# A nanobody against a DUF4286 family protein from Chloracidobacterium sp.

Target: MIDRLSEIMITYEITATVQAELIESYENYMIDRHIPHLMETGCFATAIFSRNNARYRIRYEAHDREALSRYLKEHASRLRDDFADHFPTGIELSRDTWDVLTAFYSE

Starting nanobody (both chains are numbered sequentially): QVQLVESGGGLVQAGGSLRLSCAASGSTNNPDMMGWYRQAPGKQRELVAAILIIGEIVYADSVKGRFTLSRDNAKNTVYLQMNSLKPEDTAVYYCNVLDFRDYWGQGTQVTVSS

The two are predicted to dock like this:
């Protein structure tokens, strides 16, 4: 009903700057392993993975604030550890969160 | 790279208070979690209190109602106010950012005498 529709989604955004020699392995790892595993947590509705040269952005849309909180408490550590095992150096990451005020879609 | 500097530990009698501080420098990084862990002799390091990237604060059950975490966003500094201290709170307290790094500094010793 309207309770669920009134909850604000949160964009969980990761930006990565990747050293040139790691680009191919990073893209394959993210597409084949990391993003799918993160989506399997059930905390996020969508993920959009984008590139600008050696800079990357993943936008995960968490269902609401509680879903993102649950991801951070219950899953984030193991996903961070897996990433660090595959890429101990060579990738600089930053994170932001955004309250989703609204969305527009074309038909 | 983030550098973390812990301070504020000491010796205090049971029922007393201490305030720990952790200053992070060089951080353009927004970590998923930042906060305090503690380790008593012979025990595993455990989470005490942390603030999530979304601003939510979590506490270990053993410290709820007695400890208060706060953050000064302008200075990228977190504080742990510890009230009603018990001998069981005796431990080395570590500030940490729970990110892709497993960095642990020297910590700050808290000793609570009965």
């Amino acid at each position: 009903m309207i309770d669920r529709l009134s909850e604000i989604m949160i964009t969980y955004e990761i930006t990565a700057t990747v050293q040139a020699e790691l680009i191919e392995s990073y893209e394959n790892y993210m597409i084949d392993r990391h993003i799918p595993h993160l989506m399997e947590t059930g905390c996020f509705a969508t993920a959009i993975f984008s590139r600008n040269n050696a800079r990357y952005r993943i936008r995960y849309e968490a269902h609401d604030r509680e879903a993102l909180s649950r991801y951070l408490k219950e899953h984030a550590s193991r996903l961070r550890d897996d990433f660090a095992d595959h890429f101990p150096t060579g990738i600089e990451l930053s994170r932001d969160t955004w309250d989703v005020l609204t969305a527009f879609y074309s038909e | 790279q983030v550098q973390l500097v812990e301070s504020g530990g000491g010796l205090v009698q049971a029922g007393g208070s201490l305030r720990l501080s952790c200053a992070a420098s060089g951080s353009t990084n927004n970590p998923d979690m930042m906060g305090w862990y503690r380790q008593a002799p012979g025990k595993q390091r455990e989470l005490v209190a942390a603030i999530l990237i979304i601003g939510e604060i979590v506490y270990a059950d053993s410290v709820k109602g007695r400890f208060t975490l706060s953050r000064d966003n302008a200075k990228n500094t977190v504080y742990l106010q510890m009230n009603s201290l018990k001998p069981e709170d005796t431990a080395v307290y570590y500030c940490n950012v729970l990110d892709f790094r497993d960095y642990w500094g020297q910590g700050t010793q808290v000793t609570v005498s009965s």

All structures and effects reported here come from computer predictions of the interface, not from measurements.

## The contacts around target Arg95

Design 1 combines D32W and D99Y and is predicted to diminish binding. In the parent, binder Asp32 hydrogen-bonds to target Tyr12 and forms salt bridges with Arg80 and Arg95, while binder Asp99 also pairs with Arg95. Trp32 offers only packing, Tyr99 scarcely reaches Arg95, and the nanobody shifts. Removing two negative charges beside these arginines probably explains the loss.

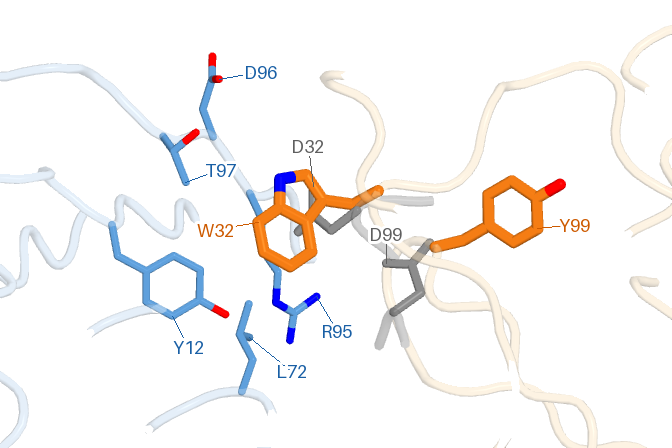
D32W and D99Y near target Tyr12 and Arg95, with the old binder laid onto the new pose, old side chains gray, new ones orange and target residues blue. Here and below, any dashes link polar atoms that lie close in one sampled model; the text counts only contacts that most of the models share.

Design 2, with I53L and E56D in CDR2, is also disfavored by the calculation. Binder Leu53 keeps the packing of Ile53 against target Arg95 and Thr97 but exchanges Leu72 for Tyr12. Binder Glu56 engages target Ser69 and Lys73, whereas the shorter Asp56 pairs with Arg65 instead. Even conservative substitutions can redirect contacts.

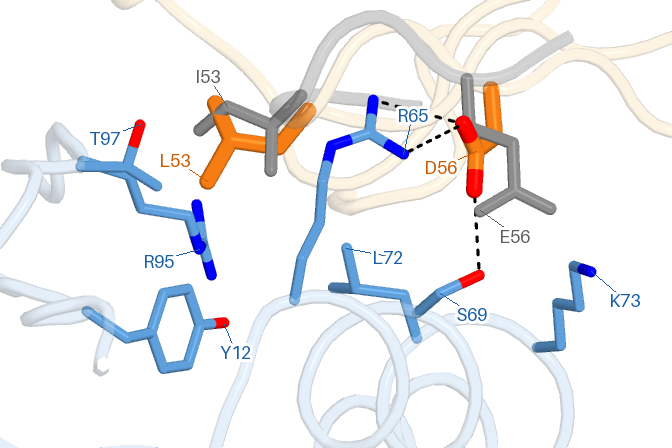
I53L and E56D with target Arg65, Leu72, Lys73 and Arg95.

In design 3, N30Y and I54D are predicted to be severely damaging. The parent's Asn30 hydrogen-bonds to target Asp96 and the Arg95 backbone, and its Ile54 lies against Arg65, Leu68 and Ser69 on a target helix. No reliable binding mode emerges, perhaps because a small polar group becomes bulky while a hydrophobic one becomes charged.

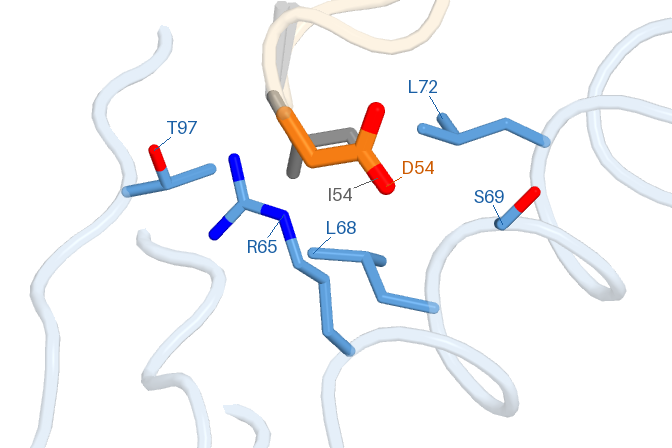
I54D laid onto the parent's pose, beside target Arg65, Leu68 and Ser69.

The L98Y and D99V substitutions of design 4 are predicted to be tolerated, with essentially no net change. In CDR3, Leu98 and Asp99 both bond to target Arg80 through their backbones. Tyr98 instead rests against Arg80 and Arg95, and Val99 replaces the Arg95 salt bridge with a backbone hydrogen bond. The added packing may offset the lost charge, but the starting sequence remains the parent.

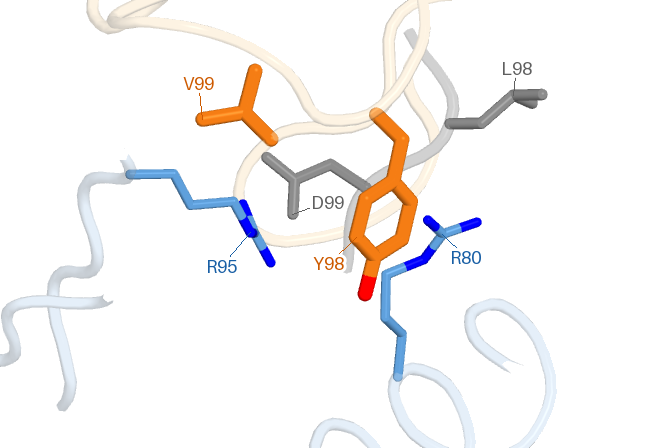
L98Y and D99V with target Arg80 and Arg95.

## CDR2 and the neighboring loops

Design 5 pairs D32S with I53L and is strongly disfavored. The complex cannot be modelled with confidence. Since Leu53 still allows a defined complex in design 2, suspicion falls on the combination or on binder Ser32, which cannot reproduce the salt bridges of aspartate to target Arg80 and Arg95.

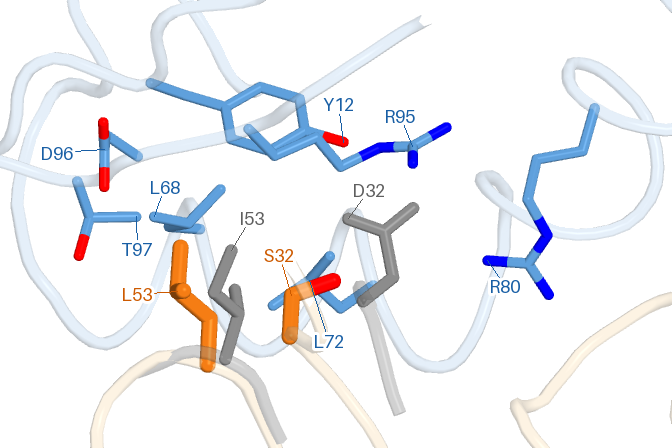
D32S and I53L laid onto the parent's pose, near target Tyr12, Leu72, Arg80 and Arg95.

I53T and D99S, in design 6, are predicted to diminish binding sharply, and the nanobody's placement becomes uncertain. Threonine puts a hydroxyl where binder Ile53 meets target Leu72, Arg95 and Thr97, while Ser99 removes a charge partner for Arg95. Both sides of that arginine may lose support.

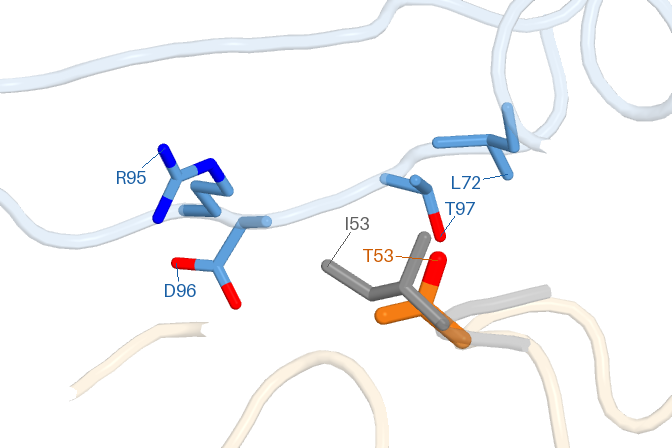
I53T laid onto the parent's pose, beside target Leu72, Arg95 and Thr97.

For design 7, I54Q and D99T, the calculation is again heavily unfavorable and yields no dependable complex. Binder Gln54 would bring a polar amide toward target Leu68, and Thr99 cannot form the Arg95 salt bridge. Because design 4 tolerates losing that bridge, the missing charge is unlikely to be the whole explanation.

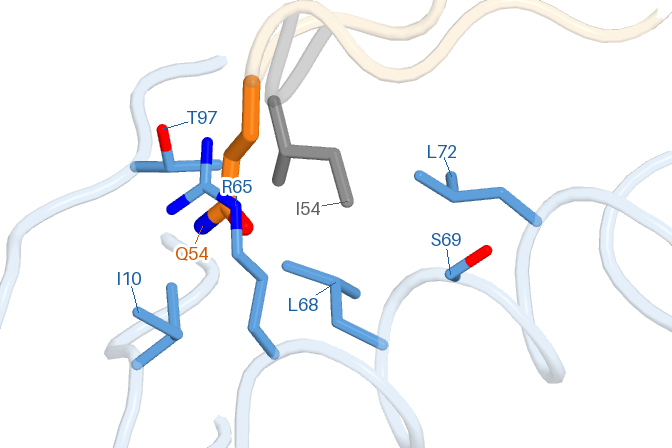
I54Q laid onto the parent's pose, near target Arg65, Leu68 and Ser69.

## Target Arg80 and the CDR2 contact patch

Design 8 introduces N29S and L98Y and is predicted to boost binding. Binder position 29 only grazes the target before and after. Tyr98 replaces the backbone bond of Leu98 with packing against target Arg80, a common partner for an aromatic ring. Binder Asp99 gains a backbone bond to Arg95, although Val58 leaves Lys73. Tyr98 is the plausible contributor, though it is not tested alone. Both substitutions are carried into the new parent.

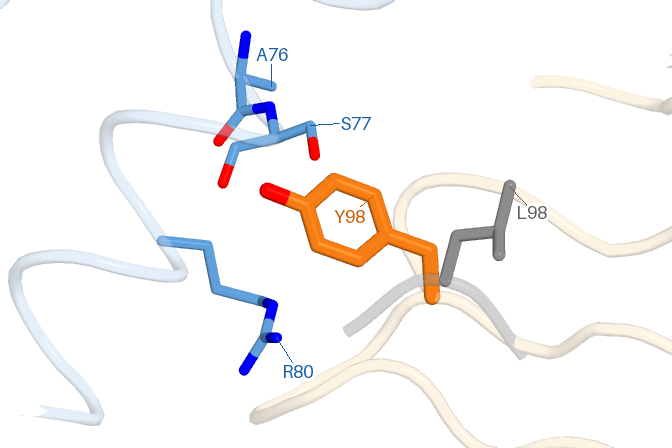
L98Y with target Ala76, Ser77 and Arg80.

Design 9 adds D32L and I54Y, which are predicted to be damaging. Binder Leu32 packs against target Tyr12, Leu72 and Arg95 but loses the hydrogen bond and salt bridge of aspartate. Tyr54 touches Arg65, giving up the backbone bond to it and the packing on Leu68 and Ser69. The nanobody shifts and its Ile53 leaves Leu72 and Arg95, suggesting that the site accommodates this pair poorly.

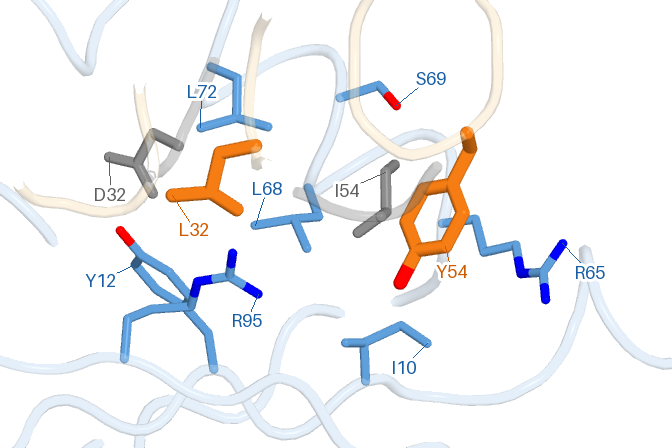
D32L and I54Y with target Tyr12, Arg65, Leu68 and Arg95.

The calculation strongly disfavors design 10, I53T with I54L, and finds no convincing arrangement. The parent's adjacent isoleucines span target Leu68, Leu72 and Thr97. Making one polar and moving the other's branch point may spoil their joint fit.

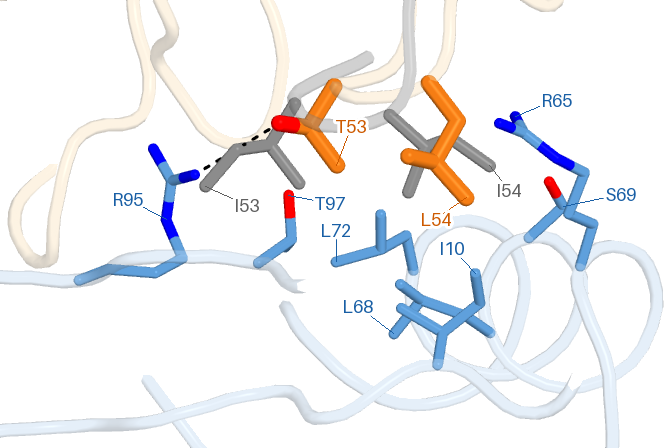
I53T and I54L near target Leu68, Leu72 and Thr97.

Design 11, carrying D32L and I53V, is predicted to be very damaging, with no trustworthy placement. Binder Asp32 and Ile53 both contact target Leu72 and Arg95. Losing a charge and a methyl group together probably undermines this shared patch.

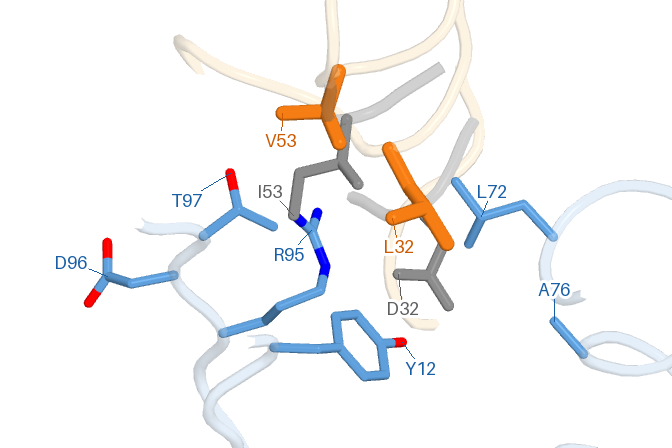
D32L and I53V with target Tyr12, Leu72 and Arg95.

## The CDR2 isoleucines and CDR3

A steep drop in binding is predicted for design 12, I53V with F100Q. The parent's Phe100 packs against target Phe83 and Leu93, hydrophobic partners ill suited to glutamine, and Val53 offers less surface to Leu72. Without a reliable model, the two effects cannot be separated.

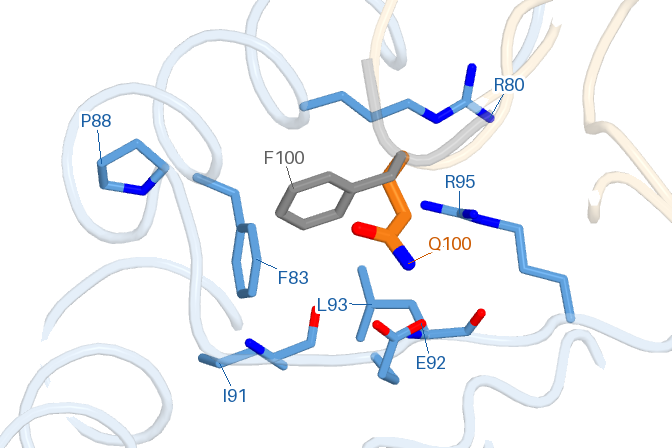
F100Q with target Arg80, Phe83 and Leu93.

Design 13 combines I53H and R101E and is also strongly disfavored, leaving the binding mode unresolved. Histidine places a polar ring in the hydrophobic contact of binder Ile53. Glu101 reverses the charge of an arginine that hydrogen-bonds to the backbone of target Pro88. Either could be responsible.

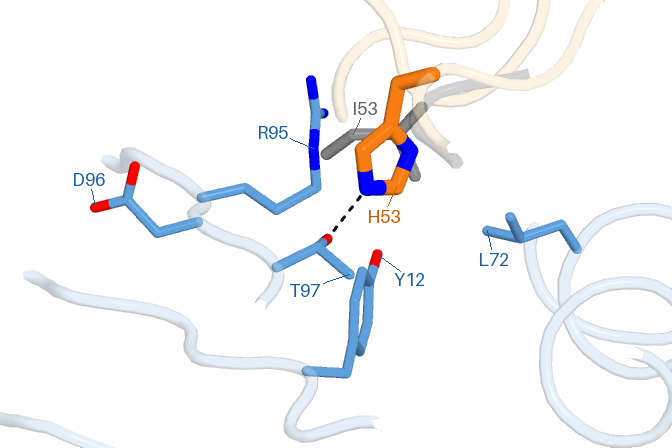
I53H beside target Tyr12, Leu72, Arg95 and Thr97.

In design 14, I54V and R101F are predicted to diminish binding. Binder Val54 preserves the backbone bond to target Arg65 and the packing on Leu68 and Ser69. Phe101 trades the Pro88 hydrogen bond for contact with Ala84, and the backbone of binder Asp99 switches from Arg95 to Arg80. The contacts implicate position 101 more than 54, without proving it.

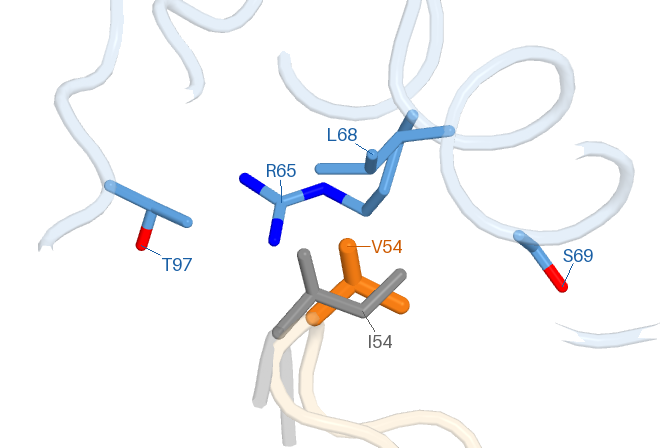
I54V with target Arg65, Leu68 and Ser69.

Design 15, I54Y with the reversion Y98L, is predicted to be highly damaging and gives no credible complex. It removes the binder's ring from target Arg80 and may crowd the helix near Leu68. Each residue permits a defined complex in an earlier design, so their combination may matter.

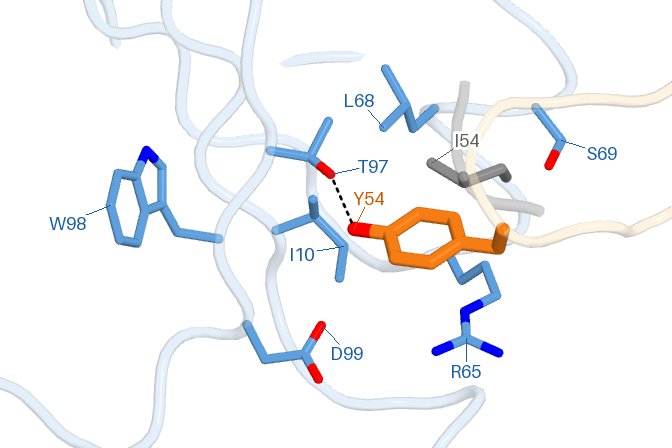
I54Y laid onto the parent's pose, near target Arg65, Leu68 and Ser69.

T28S and Y98Q, in design 16, are predicted to be advantageous. Binder position 28 makes no consistent target contact with either side chain. Gln98 keeps the packing of Tyr98 against target Arg80 and adds a hydrogen bond. Binder Phe100 also gains contact with Ala84, and Asp102 bonds to Ser77. Glutamine's flexible chain and polar tip may suit Arg80 better, although T28S could contribute indirectly. Both substitutions are kept.

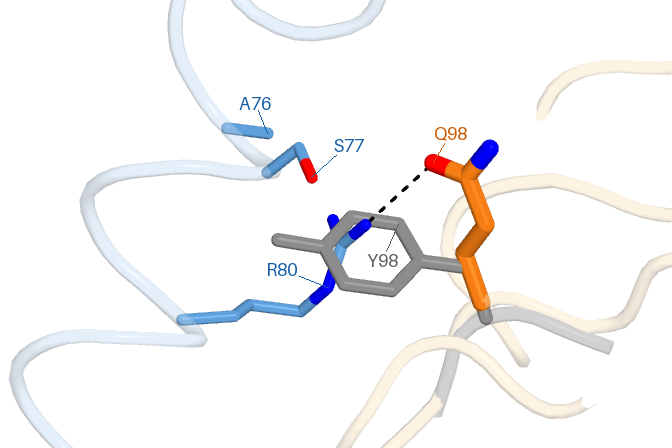
Y98Q with target Ala76, Ser77 and Arg80.

## What the predictions favor

Design 16 is the best overall. It carries T28S, N29S and L98Q relative to the start and is predicted to bind far better, with a confidently modelled interface.

Final nanobody: QVQLVESGGGLVQAGGSLRLSCAASGSSSNPDMMGWYRQAPGKQRELVAAILIIGEIVYADSVKGRFTLSRDNAKNTVYLQMNSLKPEDTAVYYCNVQDFRDYWGQGTQVTVSS

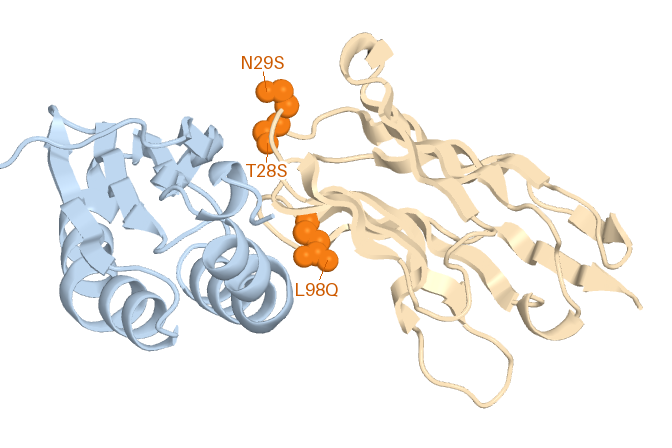
The final complex, with the target pale blue, the binder pale orange and side chains that differ from the start as orange spheres.

The predictions favor acidic and polar partners for the target's basic residues. Binder Asp32 pairs with Arg80 and Arg95, Asp99 with Arg95, Asp102 with Arg80, and Glu56 with Lys73. At binder position 98, they favor a side chain that both packs against and hydrogen-bonds to Arg80. Binder Asn30 bonds to the Arg95 backbone, and Arg101 pairs with target Asp85.

Hydrophobic side chains complete the modelled interface: binder Leu52, Ile53 and Ile54 along the helix bearing Leu68 and Leu72, and Phe100 against Phe83 and Leu93.

The calculations argue against removing the charge at binder position 32 or replacing either CDR2 isoleucine, particularly with polar or bulky residues. Every design that does so is disfavored, although the substitutions always come in pairs, so their individual costs remain inferences.